# Redesigning a minibinder for a bacterial 2Fe-2S ferredoxin-type domain-containing protein

Target: MAKIYVTDASGTDQVVDASNGDSLMNALLEAGVDGMLADCGGGCACATCHCYIEGDGMSLVGEVNAIENVMLDSAASERRENSRLSCQIDISDALDGLTVTVAENG

Starting binder: SPSLASKMKWVRLIAALTKILRERNGGVVDAQSVALIKHLIRRAEQEGHDKYEVIRLLAEALEDEGDRRYFLRIARIVLAQ

The two are predicted to dock like this:
């Protein structure tokens, strides 16, 4: 279980209680976070789950793989140093307190 | 109208993805590879580019014959959908 601090695409802040074993994308979708889309079923096929990992969270979420790296450059919103696809981040206790901002995905 | 620089961005992204997928899959085309390439082609179309021209430029940009054949196999599937 991890508490995720989210700023959604409309700028609204909320706290999401995320279960271990879920992807970050699924946790945000289940919580109804505005701006999180899953058009391609979470397979990293459409970059509609683009988010920004705030603060030191980038050290906790693992590295971007080669496919994710290409797909991040296809996203509708600007790619930044702290960009990730939320479908590629798995929830664990280590992510408790992670702060994320949902990118505008469409 | 869409710029040449924008079109070549999509050509480079699709070329890079093609090379990664071919290596990962050992030359086999799977459903995820089709979905990823389809998505990039659709994104290029959303930015105003003609998908047939993008595919033609990809065939020219992919200098390795194996990469080019792999891409064209995927492109045929995408165009049939």
């Amino acid at each position: 279980m991890a508490k995720i601090y989210v700023t959604d695409a409309s700028g609204t802040d909320q706290v999401v209680d995320a279960s271990n074993g879920d992807s970050l994308m699924n946790a945000l979708l289940e919580a109804g976070v505005d701006g999180m889309l899953a058009d391609c079923g979470g397979g990293c096929a459409c970059a509609t789950c683009h988010c920004y990992i705030e603060g030191d969270g980038m050290s906790l979420v693992g590295e971007v793989n080669a496919i994710e790296n290409v797909m991040l450059d296809s996203a509708a919103s600007e790619r930044r140093e702290n960009s990730r696809l939320s479908c590629q981040i798995d929830i664990s206790d280590a992510l408790d307190g992670l702060t994320v901002t949902v990118a505008e995905n469409g | 109208s869409p710029s040449l620089a924008s079109k070549m961005k999509w050509v480079r992204l699709i070329a890079a993805l093609t090379k990664i997928l071919r290596e990962r899959n050992g030359g086999v085309v799977d459903a995820q590879s089709v979905a990823l390439i389809k998505h990039l082609i659709r994104r290029a179309e959303q930015e105003g580019h003609d998908k047939y021209e993008v595919i033609r430029l990809l065939a020219e940009a992919l200098e390795d014959e194996g990469d080019r054949r792999y891409f064209l196999r995927i492109a045929r599937i995408v165009l049939a959908q």

All structures here were computed, and every verdict on binding is a prediction drawn from the modelled interface rather than a measurement.

## Mutant 1

L17Y+A35L+L36I altered the starting binder, the current lead at this stage. Its Leu17 lay against target Ile67, Ala35 grazed target Ala45, and Leu36 touched target Ala45, Ile67 and Met71. Predicted affinity fell sharply, and no reliable complex emerged. The larger side chains at 17 and 35 may have crowded the interface.

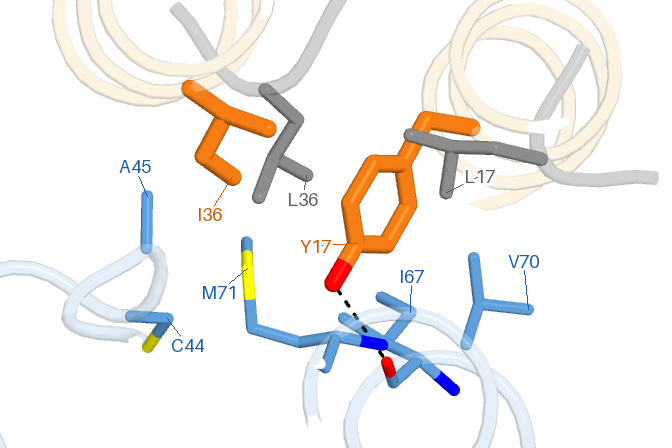
L17Y and L36I near target Ala45, Ile67 and Met71, with old side chains in gray, new ones in orange and target residues in blue. In every panel, a dashed line is a polar contact in that particular model; the text follows the consensus of the predictions, so the two can differ.

## Mutant 2

L17F+R24Y+L36I+R43Q replaced three binder residues touching target Ile67, along with Arg43, which hydrogen-bonded to the backbone of target Ser74. This was a much poorer predicted binder, with no trustworthy placement. It shared an aromatic at 17 and Ile36 with mutant 1, making both suspects.

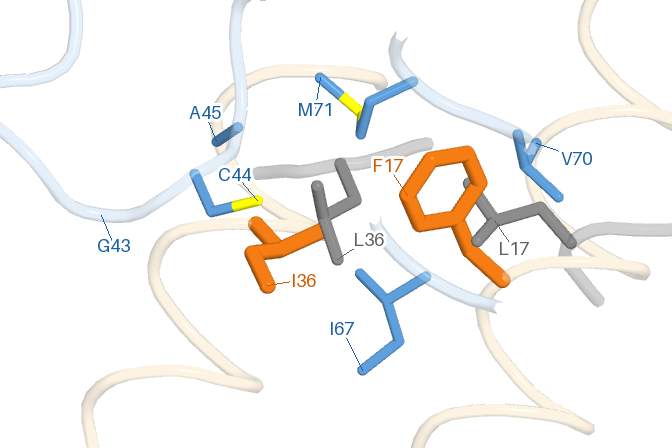
L36I and L17F beside target Ala45, Ile67, Val70 and Met71.

## Mutant 3

Q32E+L36M+L40V+R43K ran along the binder's second helix. Gln32 and Arg43 had bonded to the backbones of target Gly43 and Ser74, respectively, and both leucines touched target Met71. Predicted affinity dropped steeply, and the binding mode became uncertain. Although each change was conservative, together they probably disturbed both the hydrophobic center and its polar anchors.

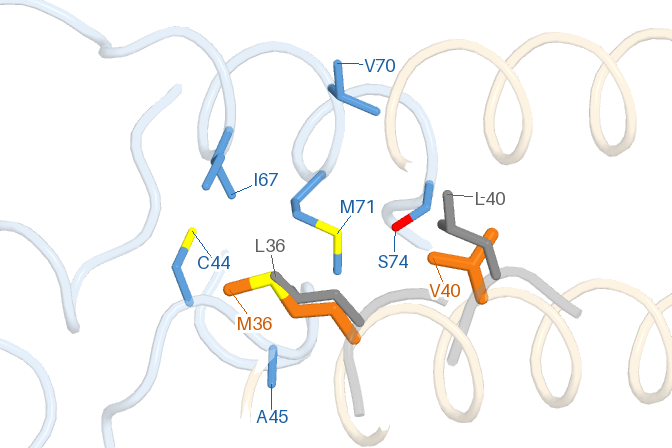
L36M and L40V with target Ala45, Ile67, Met71 and Ser74.

## Mutant 4

Before W10Y+I20L+A35V, binder Trp10 rested on target Ser74, Ile20 on target Ala66 and Ile67, and Ala35 just reached target Ala45. Predicted affinity was essentially unchanged, so the lead stayed.

Leu20 kept both partners, while Tyr10 had no lasting contact. Val35 met target Cys40, and binder Lys9 bonded to the backbone of target Asp73. Binder Leu36 and His39 lost target Ile67 and Ala45, respectively. Gains and losses may have cancelled.

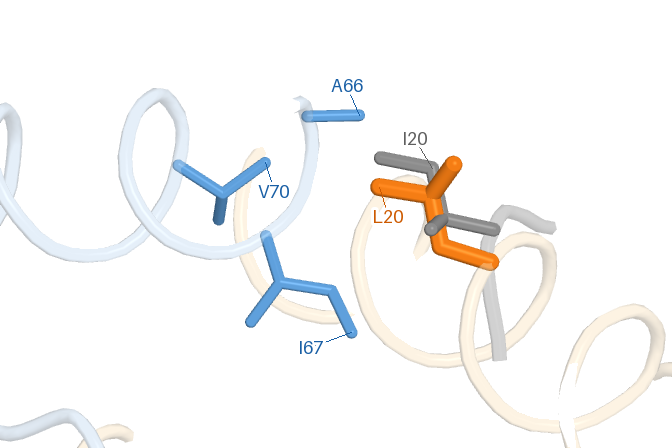
I20L against target Ala66, Ile67 and Val70.

## Mutant 5

L17A+Q32H+L36I+I77V revisited binder Leu17 and Leu36, which shared target Ile67, and Gln32, bonded to the backbone of target Gly43. Ile77 had no regular target contact. The mutant was a better predicted binder and became the current lead, carrying all four changes forward.

Ala17 only brushed target Ile67 and Val70, His32 preserved the backbone bond, and Ile36 held target Ala45 and Ile67 but not Met71. Val77 stayed out of contact. Binder Lys9 gained a bond to the backbone of target Asp73, while His39 lost one to that of target Cys46. A smaller residue at 17 may have let the helices seat better, though no change was isolated. Ile36 was evidently acceptable in this setting, shifting suspicion in mutants 1 and 2 toward the aromatics at 17.

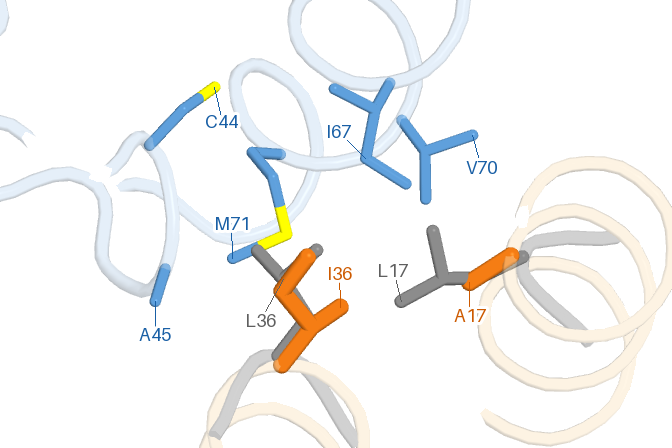
L36I and L17A near target Ala45, Ile67, Val70 and Met71.

## Mutant 6

A16E+Q46E+L58A involved binder Ala16, which grazed target Val70, and two residues without persistent target contacts. Predicted affinity held level, and the changes were not kept. Glu16 still only skimmed that valine, the other two stayed clear, and binder His39 regained its backbone bond to target Cys46. These positions seemed peripheral to recognition.

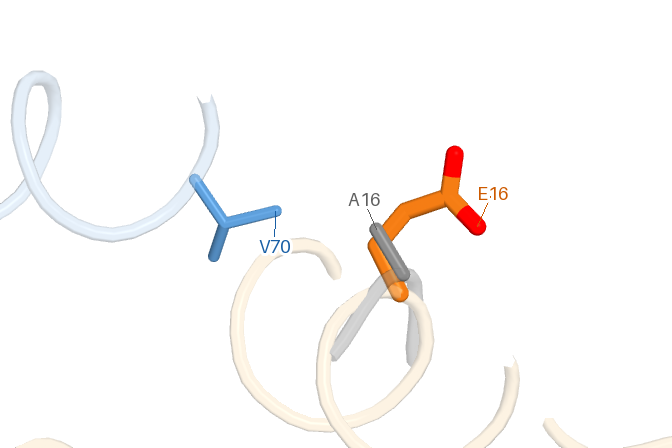
A16E next to target Val70.

## Mutant 7

In the current lead, Leu13 covered target Val70 and Asp73, Ala16 brushed target Val70, Leu40 touched target Met71, and Arg43 bonded to the backbone of target Ser74. L13K+A16S+L40Y+R43S gave a far poorer predicted binder that could not be placed reliably. Charge at 13 and bulk at 40 plausibly suited this nonpolar patch badly, and serine was probably too short to replace arginine.

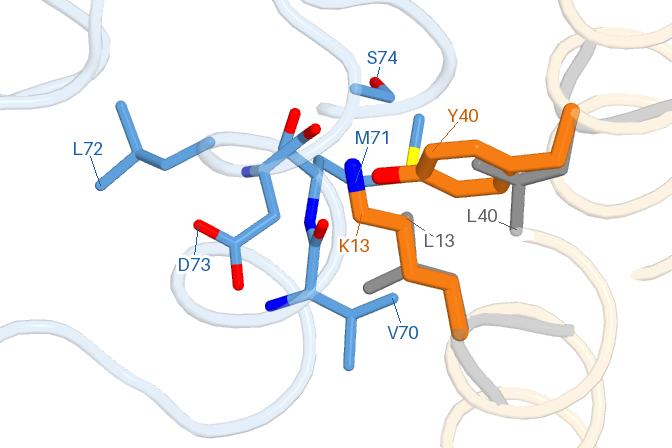
L13K and L40Y, overlaid on the earlier design's pose, with target Val70, Met71, Asp73 and Ser74.

## Mutant 8

R24H+H39T+R43H replaced binder Arg24, lying on target Ile67, and His39 and Arg43, both bonded to target Ser74. His39 also touched target Ala45, Cys46 and Met71. Predicted affinity fell.

Thr39 kept that packing and bonded to the backbone of target Ala45, His43 bonded to target Ser74, and binder Arg42 formed a salt bridge with target Asp39. However, His24 lost contact, and binder Lys9 released target Asp73. The new polar contacts brought no net benefit, and the contacts alone did not clearly explain the decline.

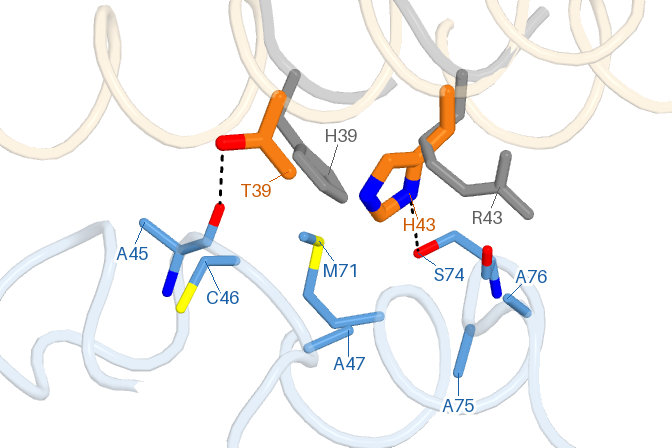
H39T and R43H among target Ala45, Cys46, Met71 and Ser74.

## Mutant 9

Of the binder residues changed in I14L+A15V+R24E+D50S, only Arg24 consistently touched the target, at Ile67. This was neither a better nor a poorer predicted binder, and the lead stood. Glu24 merely grazed target Ala66, while binder Ile36 reached target Met71 and His39 bonded to the backbone of target Cys46. The arginine's contact appeared dispensable, or at least readily offset.

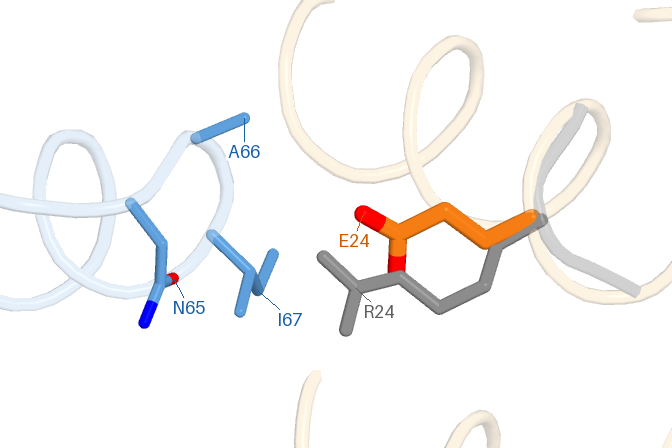
R24E beside target Asn65, Ala66 and Ile67.

## Mutant 10

A35T+I36A+L40F acted on binder Ala35, just touching target Ala45, Ile36, spanning target Ala45 and Ile67, and Leu40, on target Met71. A large fall in predicted affinity followed.

Thr35 settled on target Ala45, Phe40 spread over target Val70, Met71 and Ser74, and binder His32 bonded to the backbone of target Cys44. But Ala36 no longer reached target Ile67, and binder Lys9 lost its bond. Extra bulk at 40 apparently could not make up for a hollow at 36, and may itself have fitted poorly.

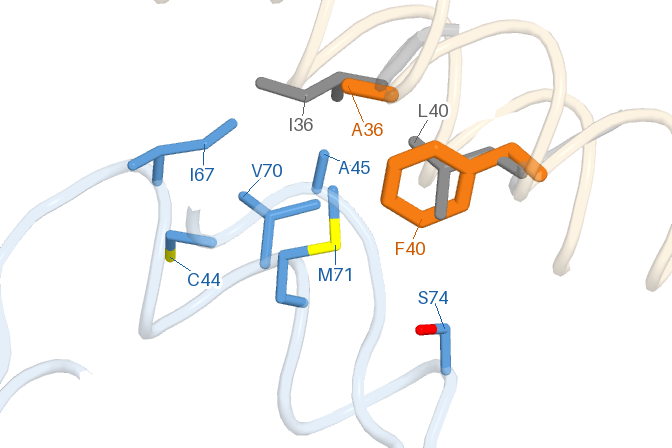
L40F and I36A with target Ala45, Ile67, Val70, Met71 and Ser74.

## Mutant 11

I36Y+H39W+R43Y put aromatics in place of binder Ile36, on target Ala45 and Ile67, His39, on target Ala45, Cys46 and Met71, and Arg43, which like His39 bonded to target Ser74. Predicted affinity fell a long way, leaving no credible complex. Three large rings on one helix face were probably more than this surface could accommodate.

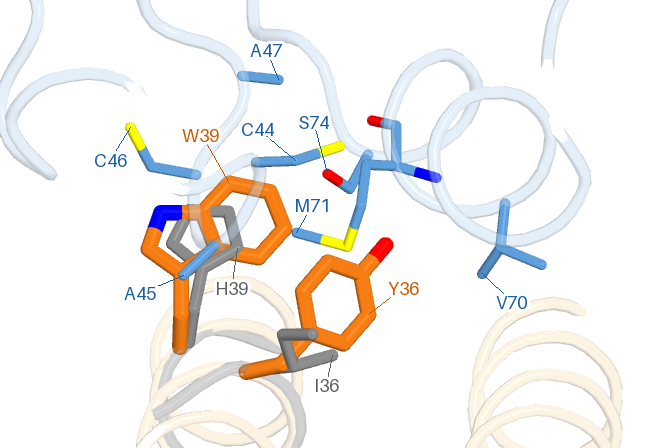
I36Y and H39W, laid onto the earlier design's pose, near target Ala45, Cys46 and Met71.

## Mutant 12

I36R+H39R+L40Q+R43E changed the same three binder residues plus Leu40, which rested on target Met71. The result was a much poorer predicted binder whose position was unresolved. Burying charged and polar groups against target Ala45, Ile67 and Met71 would be costly, and glutamate cannot donate arginine's hydrogen bond to a backbone carbonyl.

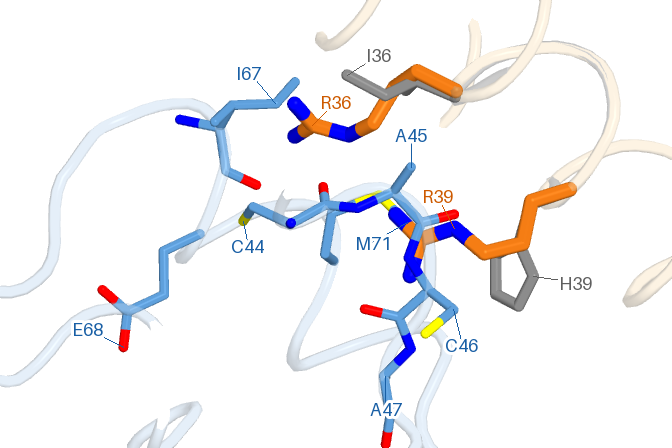
H39R and I36R, superposed on the earlier design's pose, with target Ala45, Cys46, Ile67 and Met71.

## Mutant 13

L4N+A5K+K9Y lay near the binder's N-terminus, where Leu4 and Ala5 had no steady partners and Lys9 bonded to the backbone of target Asp73. Predicted affinity rose, and this mutant became the current lead with all three changes.

Tyr9 kept the bond, binder Leu13 extended onto target Ser74, and Asn4 and Lys5 stayed out of contact. The stiffer tyrosine may have held the bond at a smaller entropic cost, but the loop changes could also have contributed.

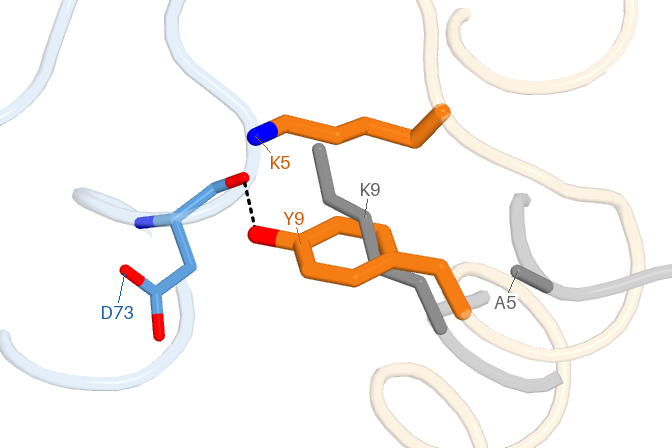
K9Y and A5K, shown with target Asp73.

## Mutant 14

Y9V+A17R+I36L replaced binder Tyr9, bonded to target Asp73, Ala17, brushing target Ile67 and Val70, and Ile36, on target Ala45 and Ile67. Predicted affinity dropped heavily, and no dependable pose remained. Valine has no side-chain donor, and arginine probably crowded the nonpolar site at 17. Leucine at 36 was a less likely culprit, since the starting binder had accommodated it.

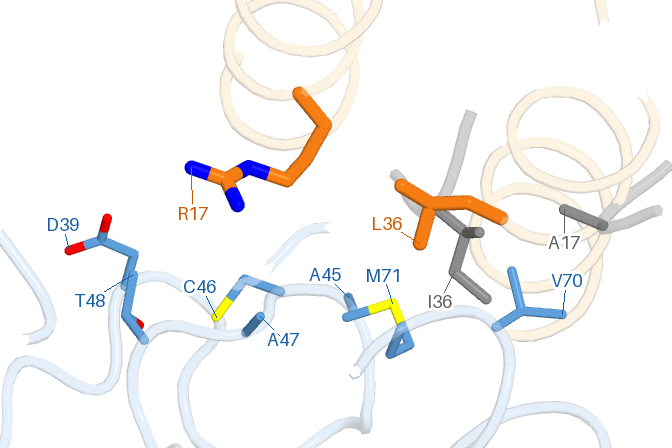
I36L and A17R with target Ala45, Cys46, Val70 and Met71.

## Mutant 15

K5E+A16E+R24E+H32E introduced four glutamates. Binder Lys5 had no regular contact, Ala16 grazed target Val70, Arg24 lay on target Ile67, and His32 bonded to the backbone of target Gly43. This was a far poorer predicted binder.

Glu5 stayed clear, Glu16 rested on target Val70, Glu24 skimmed target Ala66, and Glu32 lost the backbone bond. Because A16E and R24E had each been tolerated in other mutants, the likelier causes were that lost bond and the accumulated negative charge facing an acidic target.

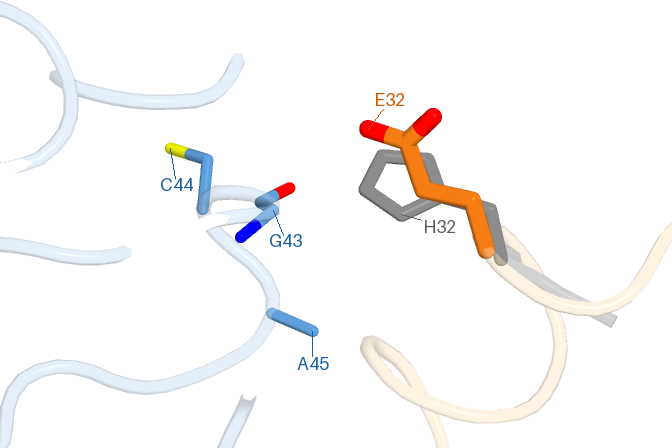
H32E beside target Gly43, Cys44 and Ala45.

## Mutant 16

R24A+H39Q+R43L removed binder Arg24 from target Ile67, His39 from target Ala45, Cys46 and Met71, and Arg43 from target Ser74. The last two had bonded to the backbones of Cys46 and Ser74, respectively. Predicted affinity fell substantially.

Ala24 lost contact, Gln39 kept only target Ala45 and Cys46, and Leu43 hardly reached target Ser74. Both backbone bonds disappeared, which probably mattered most, and a new one from binder Lys5 to the backbone of target Ala75 did not make up the difference.

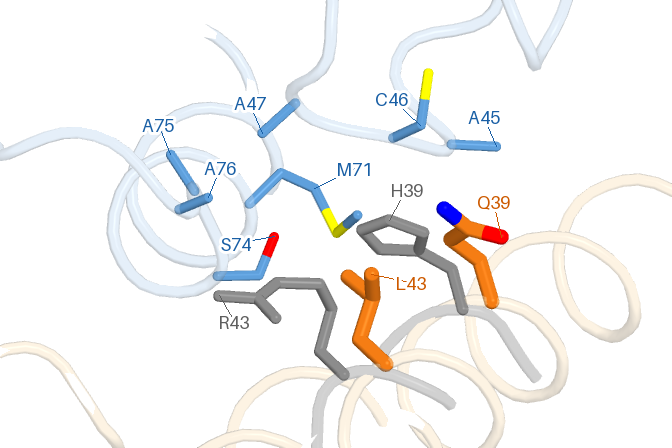
H39Q and R43L near target Ala45, Cys46, Met71 and Ser74.

## Mutant 17

L13H+A17D+A35V changed binder Leu13, spread over target Val70, Asp73 and Ser74, Ala17, lightly touching target Ile67 and Val70, and Ala35, grazing target Ala45. It was a much poorer predicted binder, with no convincing docked arrangement. Val35 had been tolerated in mutant 4, so polar groups at 13 and 17, facing nonpolar side chains, were the more probable cause.

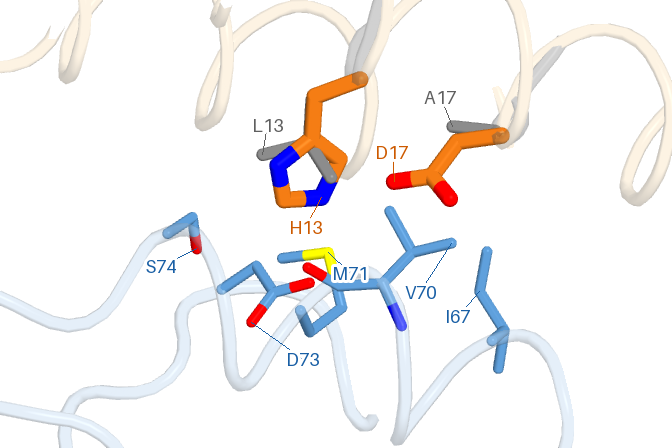
L13H and A17D, overlaid on the earlier design's pose, with target Ile67, Val70 and Asp73.

## The final design

Mutant 13 was the best overall, a far better predicted binder than the start, with a confidently modelled interface. It carried L4N+A5K+K9Y+L17A+Q32H+L36I+I77V.

Final binder: SPSNKSKMYWVRLIAAATKILRERNGGVVDAHSVAIIKHLIRRAEQEGHDKYEVIRLLAEALEDEGDRRYFLRIARVVLAQ

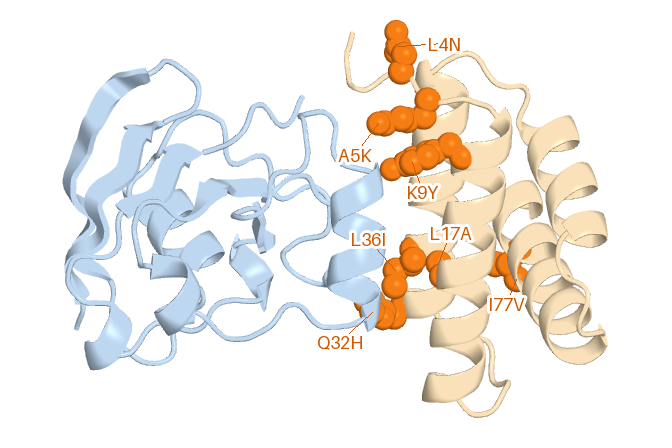
The final complex, with the target in pale blue, the binder in pale orange and side chains that differ from the start as orange spheres.

## What this target wants from a binder

The predictions favored medium-sized aliphatic side chains against the target helix bearing Ile67, Val70 and Met71 and the neighboring loop at Ala45. Binder Leu13, Ile36 and Leu40 formed this core, with a small alanine at 17. Around it, binder Ile20 touched target Ala66, Leu21 and Arg24 touched target Ile67, and Trp10 rested on target Ser74.

They also favored side chains able to hydrogen-bond to the target's backbone: binder Tyr9 to Asp73, His32 to Gly43, His39 to Cys46 and Arg43 to Ser74. His39 additionally packed against target Ala45, Cys46 and Met71. Binder positions 10, 16, 20 and 24 showed some latitude.

The predictions argued against bulk or charge at binder position 17, polar or aromatic replacements at 13, 36 and 40, shrinking 36 to alanine, giving up the backbone bonds, and piling on negative charge. Since every mutant combined several changes, these preferences remain inferences, and additional contacts alone did not guarantee higher predicted affinity.